Substitutions in a minibinder against Staphylococcus haemolyticus thioredoxin

The target is thioredoxin from Staphylococcus haemolyticus: MAIVKVTDSNFDENIQSGVKLVDFWATWCGPCKMIAPVLEELAGDYDGKADILKLDVDENPSTAAKFEVMSIPTLIVFKDGEPVDKVVGFQPKENLAEVLDKHL

The starting minibinder is: SLLRLRQLREARRRLRNLLENPGAATTIKVMGMLFLVEVEEDPDDPNIVHVKVRAHDEGSEKEIEFLLDVLTKEEALEAIMDIIREESQ

The predicted pose of the binder on its target:
């Protein structure tokens, strides 16, 4: 399952239903690059259970501001359109899996 | 100026937050300067951080990079604030 790119214009429709993990990131961010392969593995493991999305905060400042993203990477779990969990900074796969499992 | 002092106070607040969440990055803006700040925890000592600051002048394509190694979080906060104050004058 590929990680889906979302933008200010389509964010709400992409988090409307199900369990979504959204990666708020930017191209200049070293730690964001470090977590990217972890998220690819997670997307494969959670195929059919949760979707992994990514949003570039430089290209999509409105959504980043709406959720008060102050540092990156920030990972927010949405369940049926509502934010239910948040993780800031690099995390190993096991930690992110635990976060997702709480909301499945 | 009052604007500069306000921006420096906000910068300190954002940096305190960043240092509590190592493995993250933020942007700081003071008086036309943009600072990209990245913080990583030392792999062997969780009380030690490593910091990269990239300072960028809005009117210039030049970027200055500062590497700060082997610092406590408190030392990192003050070292980053010193860079910001000096480069935003």
């Amino acid at each position: 399952m590929a990680i889906v790119k979302v933008t200010d214009s389509n964010f709400d429709e992409n988090i409307q239903s199900g369990v979504k993990l959204v990666d708020f990131w930017a191209t200049w961010c070293g730690p964001c690059k470090m977590i990217a392969p972890v998220l690819e593995e997670l997307a494969g493991d959670y195929d059919g259970k949760a979707d992994i999305l990514k949003l570039d905060v430089d290209e999509n400042p409105s959504t980043a501001a709406k959720f008060e993203v102050m540092s990156i990477p920030t990972l927010i779990v949405f369940k049926d359109g509502e934010p239910v969990d948040k993780v800031v900074g690099f995390q190993p796969k096991e930690n992110l899996a635990e976060v997702l499992d709480k909301h499945l | 100026s009052l604007l500069r002092l306000r921006q420096l106070r906000e910068a300190r607040r954002r940096l305190r937050n960043l240092l509590e969440n190592p493995g993250a990055a933020t942007t700081i803006k003071v008086m036309g300067m943009l600072f990209l700040v990245e913080v990583e925890e030392d792999p062997d000592d969780p009380n030690i951080v490593h910091v990269k600051v990239r300072a960028h002048d809005e009117g210039s394509e030049k970027e200055i990079e500062f590497l700060l190694d082997v610092l406590t979080k408190e030392e990192a906060l003050e070292a980053i604030m010193d860079i910001i104050r000096e480069e935003s004058q």

All structures and outcomes here are computed rather than measured, with each effect judged by comparing predicted interfaces.

The starting sequence is the first working design, and the first mutant makes the substitution A25V. Binder Ala25, in strand 1, lies against target Trp28 and shares a backbone hydrogen bond with target Ile72. Computed binding goes down sharply. The model cannot place the binder reliably, perhaps because valine, which branches close to the backbone, fits poorly where the two main chains meet.

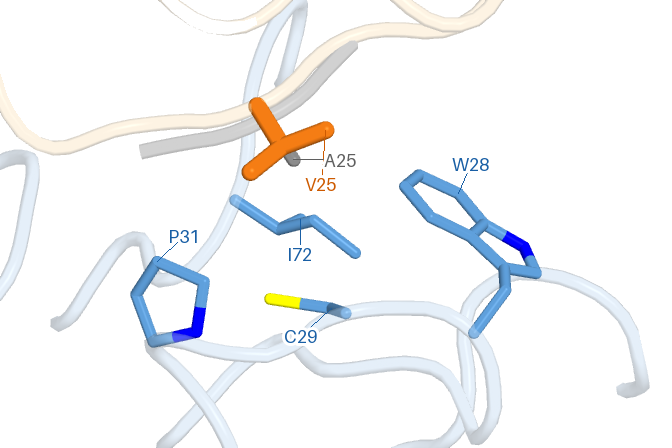
A25V is shown with the old side chain in gray, the new one in orange, and target Trp28, Cys29, Pro31 and Ile72 in blue. Only one of the repeated predictions is pictured each time, with dashes for its possible hydrogen bonds; the text goes by what most predictions agree on, which may be fewer bonds.

G23M replaces a strand 1 glycine whose backbone hydrogen-bonds to that of target Phe90. By the model, this mutant is about as likely to bind as the working design, which stays in place. Methionine keeps the bond and rests against target Met34 and Phe90. Contacts elsewhere are both gained and lost, so the position seems to have room for a side chain without needing one.

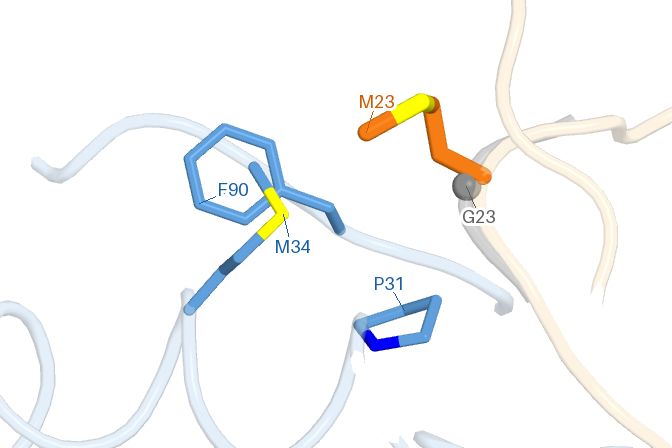
G23M is shown with target Pro31, Met34 and Phe90.

In strand 2, E38I replaces a glutamate that hydrogen-bonds to the backbone of target Gly30. The model finds this mutant far less likely to bind, and it is dropped. No dependable complex emerges. Isoleucine's side chain cannot accept a hydrogen bond, and its branched, nonpolar shape may also suit this spot poorly.

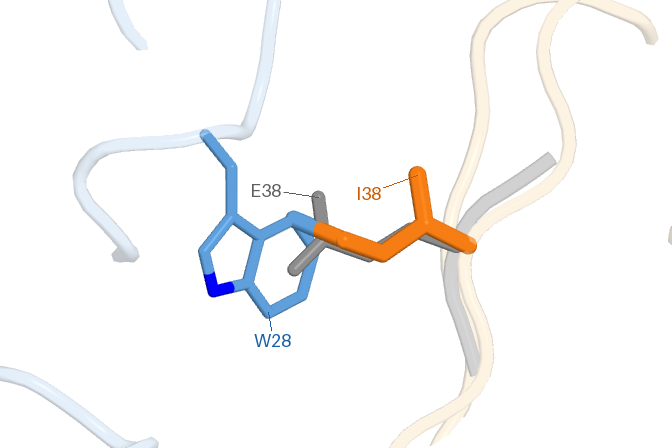
E38I is shown with target Trp28, with the old binder laid onto the new pose.

R14W alters helix 1, where Arg14 lies along target Met70 and hydrogen-bonds to its backbone. Computed binding goes down, so arginine stays. Tryptophan still touches Met70 but makes no such bond, and binder Glu38 loses its bond to target Gly30. New packing by binder Asn17 and Glu38 suggests that the bulky ring shifts the fit.

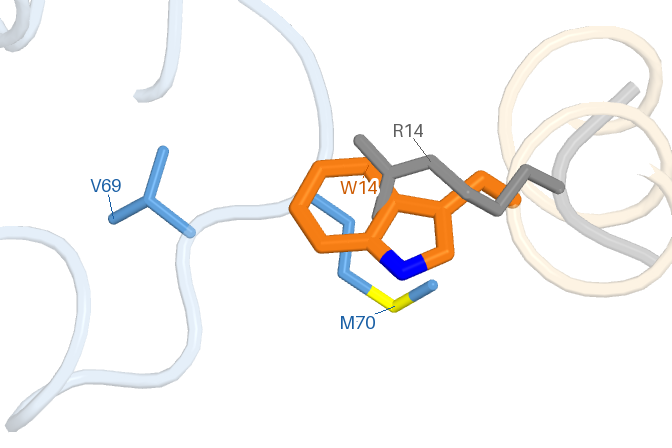
R14W is shown with target Val69 and Met70.

Back in strand 1, T27K replaces a threonine that touches target Trp28. This mutant is far more likely to bind, by the model, and becomes the working design. Lysine keeps the Trp28 contact and forms a salt bridge with target Asp58, while binder Asn17 and Glu38 settle against target Met70 and Pro31, respectively. The likely advantage is a long side chain that can run past the aromatic ring and deliver a positive charge to the acid.

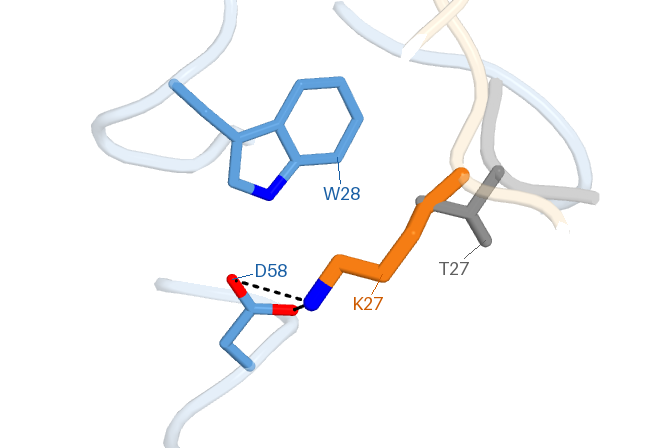
T27K is shown with target Trp28 and Asp58.

A24I enlarges a strand 1 alanine that only grazes target Pro31, Ser71, Ile72, Pro73, Val88 and Gly89. Computed binding falls steeply, and the substitution is discarded. The binder has no clear placement in the prediction. Light contact with so many neighbors may mark a recess too small for isoleucine.

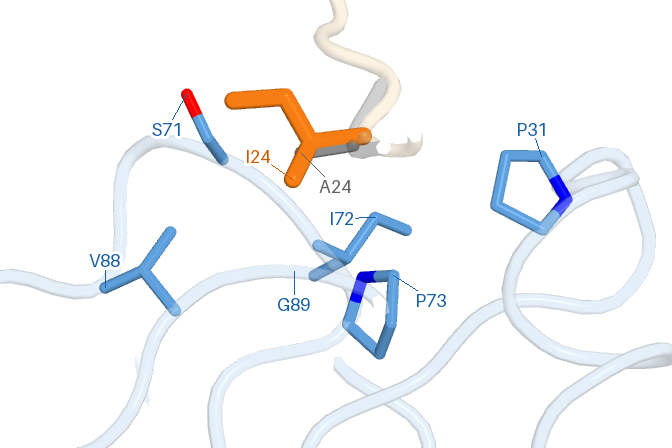
A24I is shown with target Pro31, Ser71, Ile72, Pro73, Val88 and Gly89.

L36M changes a strand 2 leucine that leans on target Trp28. Computed binding holds steady, and leucine is retained. Methionine makes the same contact, suggesting that either nonpolar side chain can cover this part of the ring.

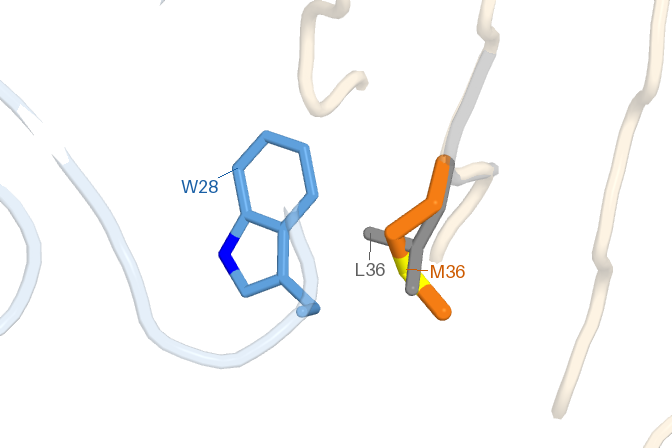
L36M is shown with target Trp28.

K29L replaces a strand 1 lysine with no lasting target contact. The model sees little difference, so the working design is unchanged. Leucine does not engage the target either, which probably explains why losing this charge matters so little.

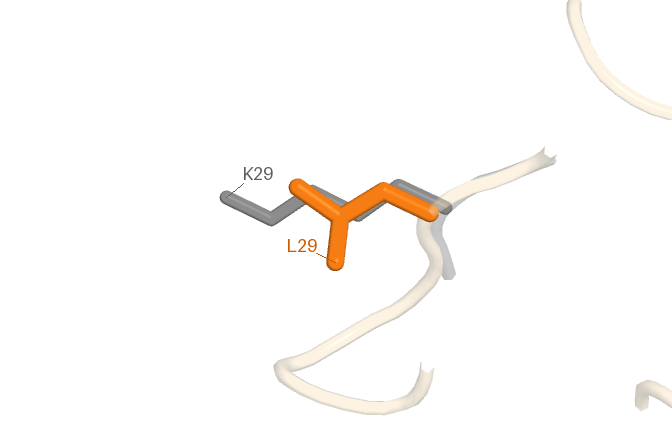
K29L is shown with no target residue near enough to draw.

The next mutant is G23H+K27R+G59D. Binder Gly23 pairs with the backbone of target Phe90, binder Lys27 meets target Trp28 and Asp58, and Gly59 sits in a binder loop without regular target contact. The mutant is about equally likely to bind, by the model, and is not kept. Histidine preserves the backbone bond, arginine reproduces lysine's interactions and aspartate stays uninvolved, though binder Ala25 loses its packing against Trp28. Arginine seems able to stand in for lysine, but offsetting effects cannot be excluded.

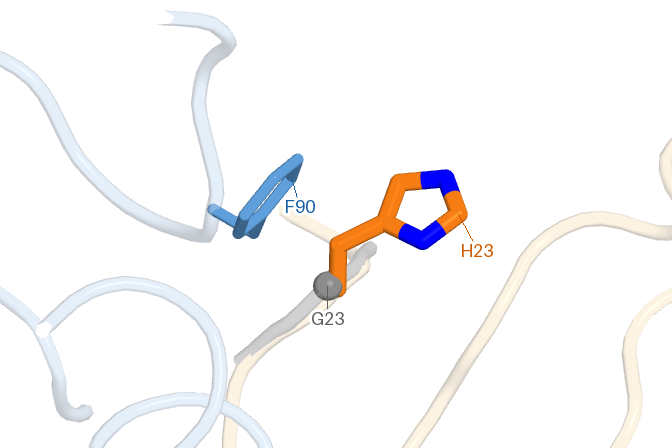
G23H is shown with target Phe90.

G23I+A24F+A25Q rewrites the stretch of strand 1 that bonds to the backbones of target Phe90 and Ile72 and touches Trp28. Computed binding goes far down, and none of the substitutions is carried forward. The model settles on no trustworthy arrangement. Crowding at binder positions 24 and 25 would agree with the earlier single mutants, although the loss cannot be assigned to any one change.

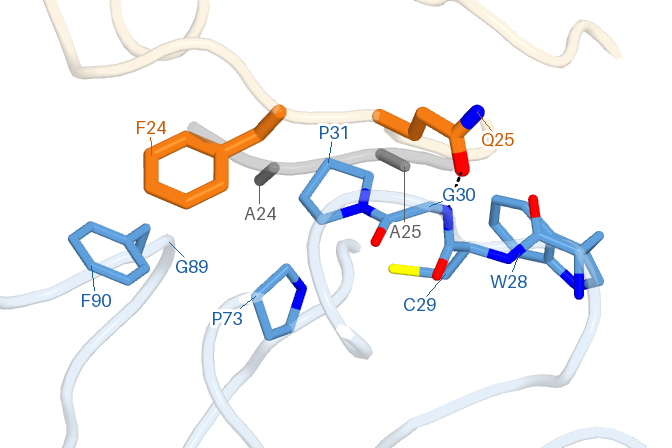
A25Q and A24F are shown with target Trp28, Cys29, Gly30, Pro31, Pro73, Gly89 and Phe90.

N17T+A25I+T26V spans helix 1 and strand 1. Binder Asn17 touches target Met70, binder Ala25 meets target Trp28 and Ile72, and binder Thr26 bonds to the Met70 backbone while resting on target Ser71. By the model, this mutant is much less likely to bind, and it is set aside. Ile25 keeps the backbone bond and contacts target Trp28, Cys29 and Ile72, but Thr17 and Val26 hardly reach the target. Binder Arg14 and Glu38 also lose contacts. Valine lacks threonine's hydroxyl, and isoleucine may push neighboring residues away, so several causes are plausible.

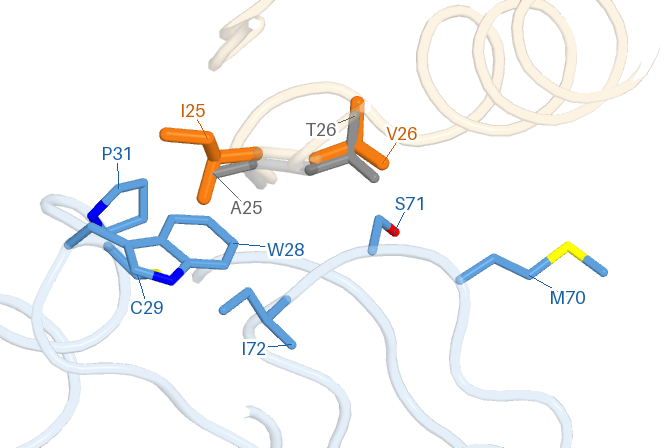
A25I and T26V are shown with target Trp28, Cys29, Pro31, Met70, Ser71 and Ile72.

A24T returns to the alanine that brushes target Ser71, Ile72, Val88 and their neighbors. Computed binding is essentially unchanged, and alanine stays. Threonine nestles against those residues and hydrogen-bonds to Ser71, but binder Gly23 loses its bond to target Phe90 and binder Thr26 slips off Ser71. The recess apparently admits a modestly larger residue, with gains and losses that cancel.

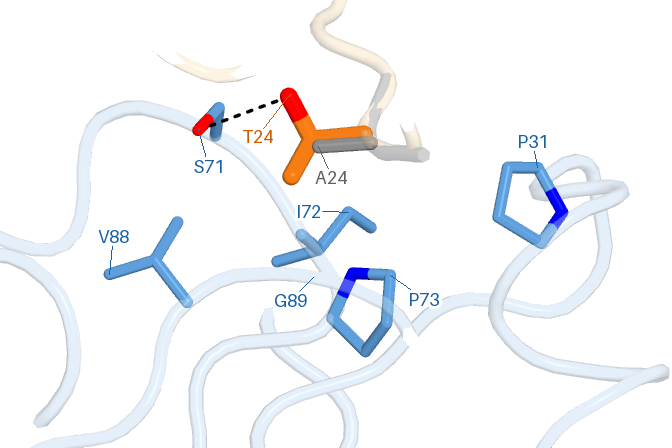
A24T is shown with target Pro31, Ser71, Ile72, Pro73, Val88 and Gly89.

K27L replaces the lysine that lies against target Trp28 and pairs with Asp58. Binding becomes far less likely, by the model, so lysine remains. The predicted placement is uncertain. Leucine cannot form the salt bridge, but the original threonine gave a defined complex without one, so leucine's shape or lack of polarity may add to the cost.

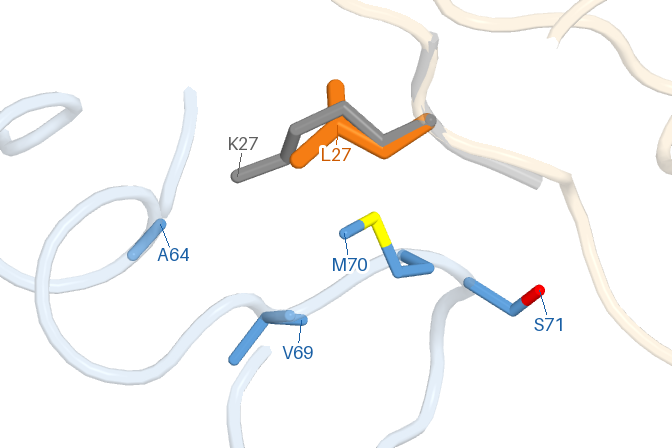
K27L is shown with target Ala64, Val69, Met70 and Ser71, with the old binder laid onto the new pose.

In helix 1, N17F replaces the asparagine that touches target Met70. Computed binding goes up slightly, and this mutant becomes the working design. Phenylalanine reaches across target Met70, Ser71 and Val88, and its ring probably covers this largely nonpolar patch better than a small amide does.

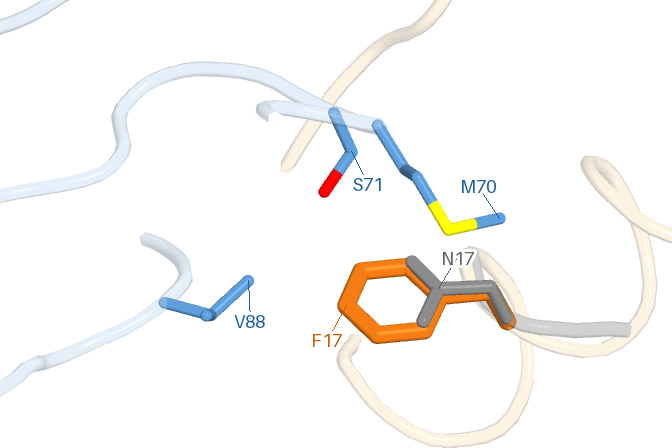
N17F is shown with target Met70, Ser71 and Val88.

L34V+V39A+V70G shrinks binder Leu34 and Val39 in strand 2 and Val70 in strand 4, none of which consistently touches the target. The model rates this mutant more likely to bind, and all three substitutions enter the working design. The new residues also stay out of the interface, while binder Arg13 now meets target Met70. A subtle adjustment of the fold is possible, but the contacts do not establish the cause or which substitution matters.

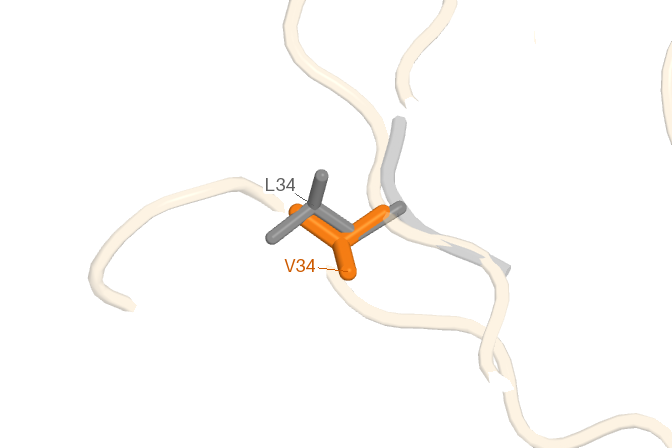
L34V is shown with no target residue near enough to draw.

R14I replaces the helix 1 arginine that lies along target Met70 and bonds to its backbone. Computed binding stays about level, and arginine is kept. Isoleucine only skims Met70, binder Arg13 loses its contact there, and binder Glu38 loses its bond to target Gly30. Both hydrogen bonds therefore seem dispensable in this design, and tryptophan's earlier cost may owe more to its bulk.

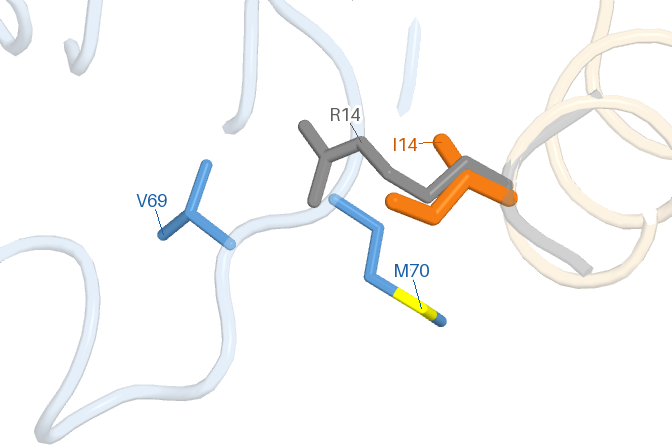
R14I is shown with target Val69 and Met70.

L5M changes a helix 1 leucine that has no persistent target contact. The mutant is about as likely to bind as before, by the model, and is not adopted. Methionine likewise stays clear of the target, which probably accounts for the result.

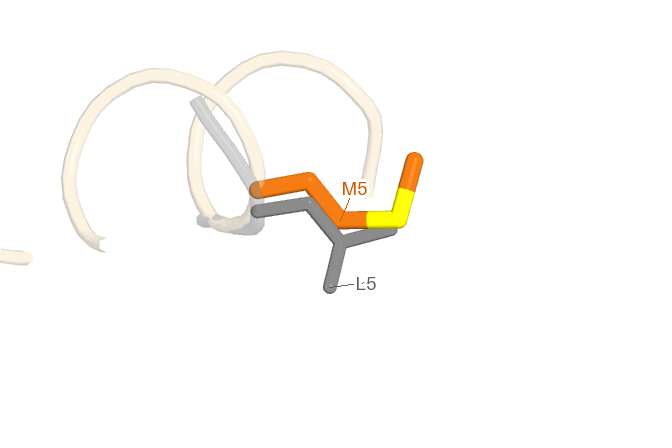
L5M is shown with no target residue near enough to draw.

The best design overall carries N17F+T27K+L34V+V39A+V70G. It has a confidently predicted interface and, by the model, is far more likely to bind than the starting design.

Its sequence is: SLLRLRQLREARRRLRFLLENPGAATKIKVMGMVFLVEAEEDPDDPNIVHVKVRAHDEGSEKEIEFLLDGLTKEEALEAIMDIIREESQ

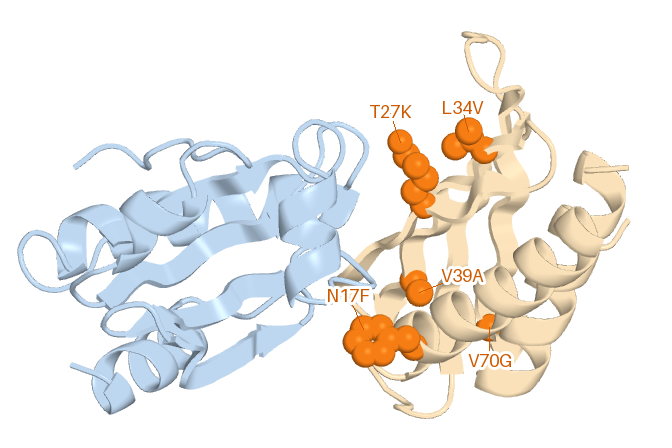
The final complex is shown with the target in pale blue, the binder in pale orange, and side chains that differ from the start as orange spheres.

Against this thioredoxin, the predictions favor a binder strand that lies close to the target, with positions 23, 25 and 26 hydrogen-bonding to the backbones of target Phe90, Ile72 and Met70, respectively. Binder position 23 accepts more than glycine, but 24 favors alanine or threonine, and no tested change improves on Ala25 or Thr26. The clearest gain comes from a long, positive side chain at binder position 27, lysine or probably arginine, that touches target Trp28 and reaches Asp58.

Around that strand, the predictions favor leucine or methionine at binder position 36 against target Trp28, glutamate at 38 beside target Gly30 and Pro31, and, slightly, phenylalanine at 17 over target Met70 and Val88. Smaller residues at binder positions 34, 39 and 70 are favored as a group. The predictions argue against large side chains at binder position 24, valine and probably larger residues at 25, leucine at 27, isoleucine at 38 and tryptophan at 14.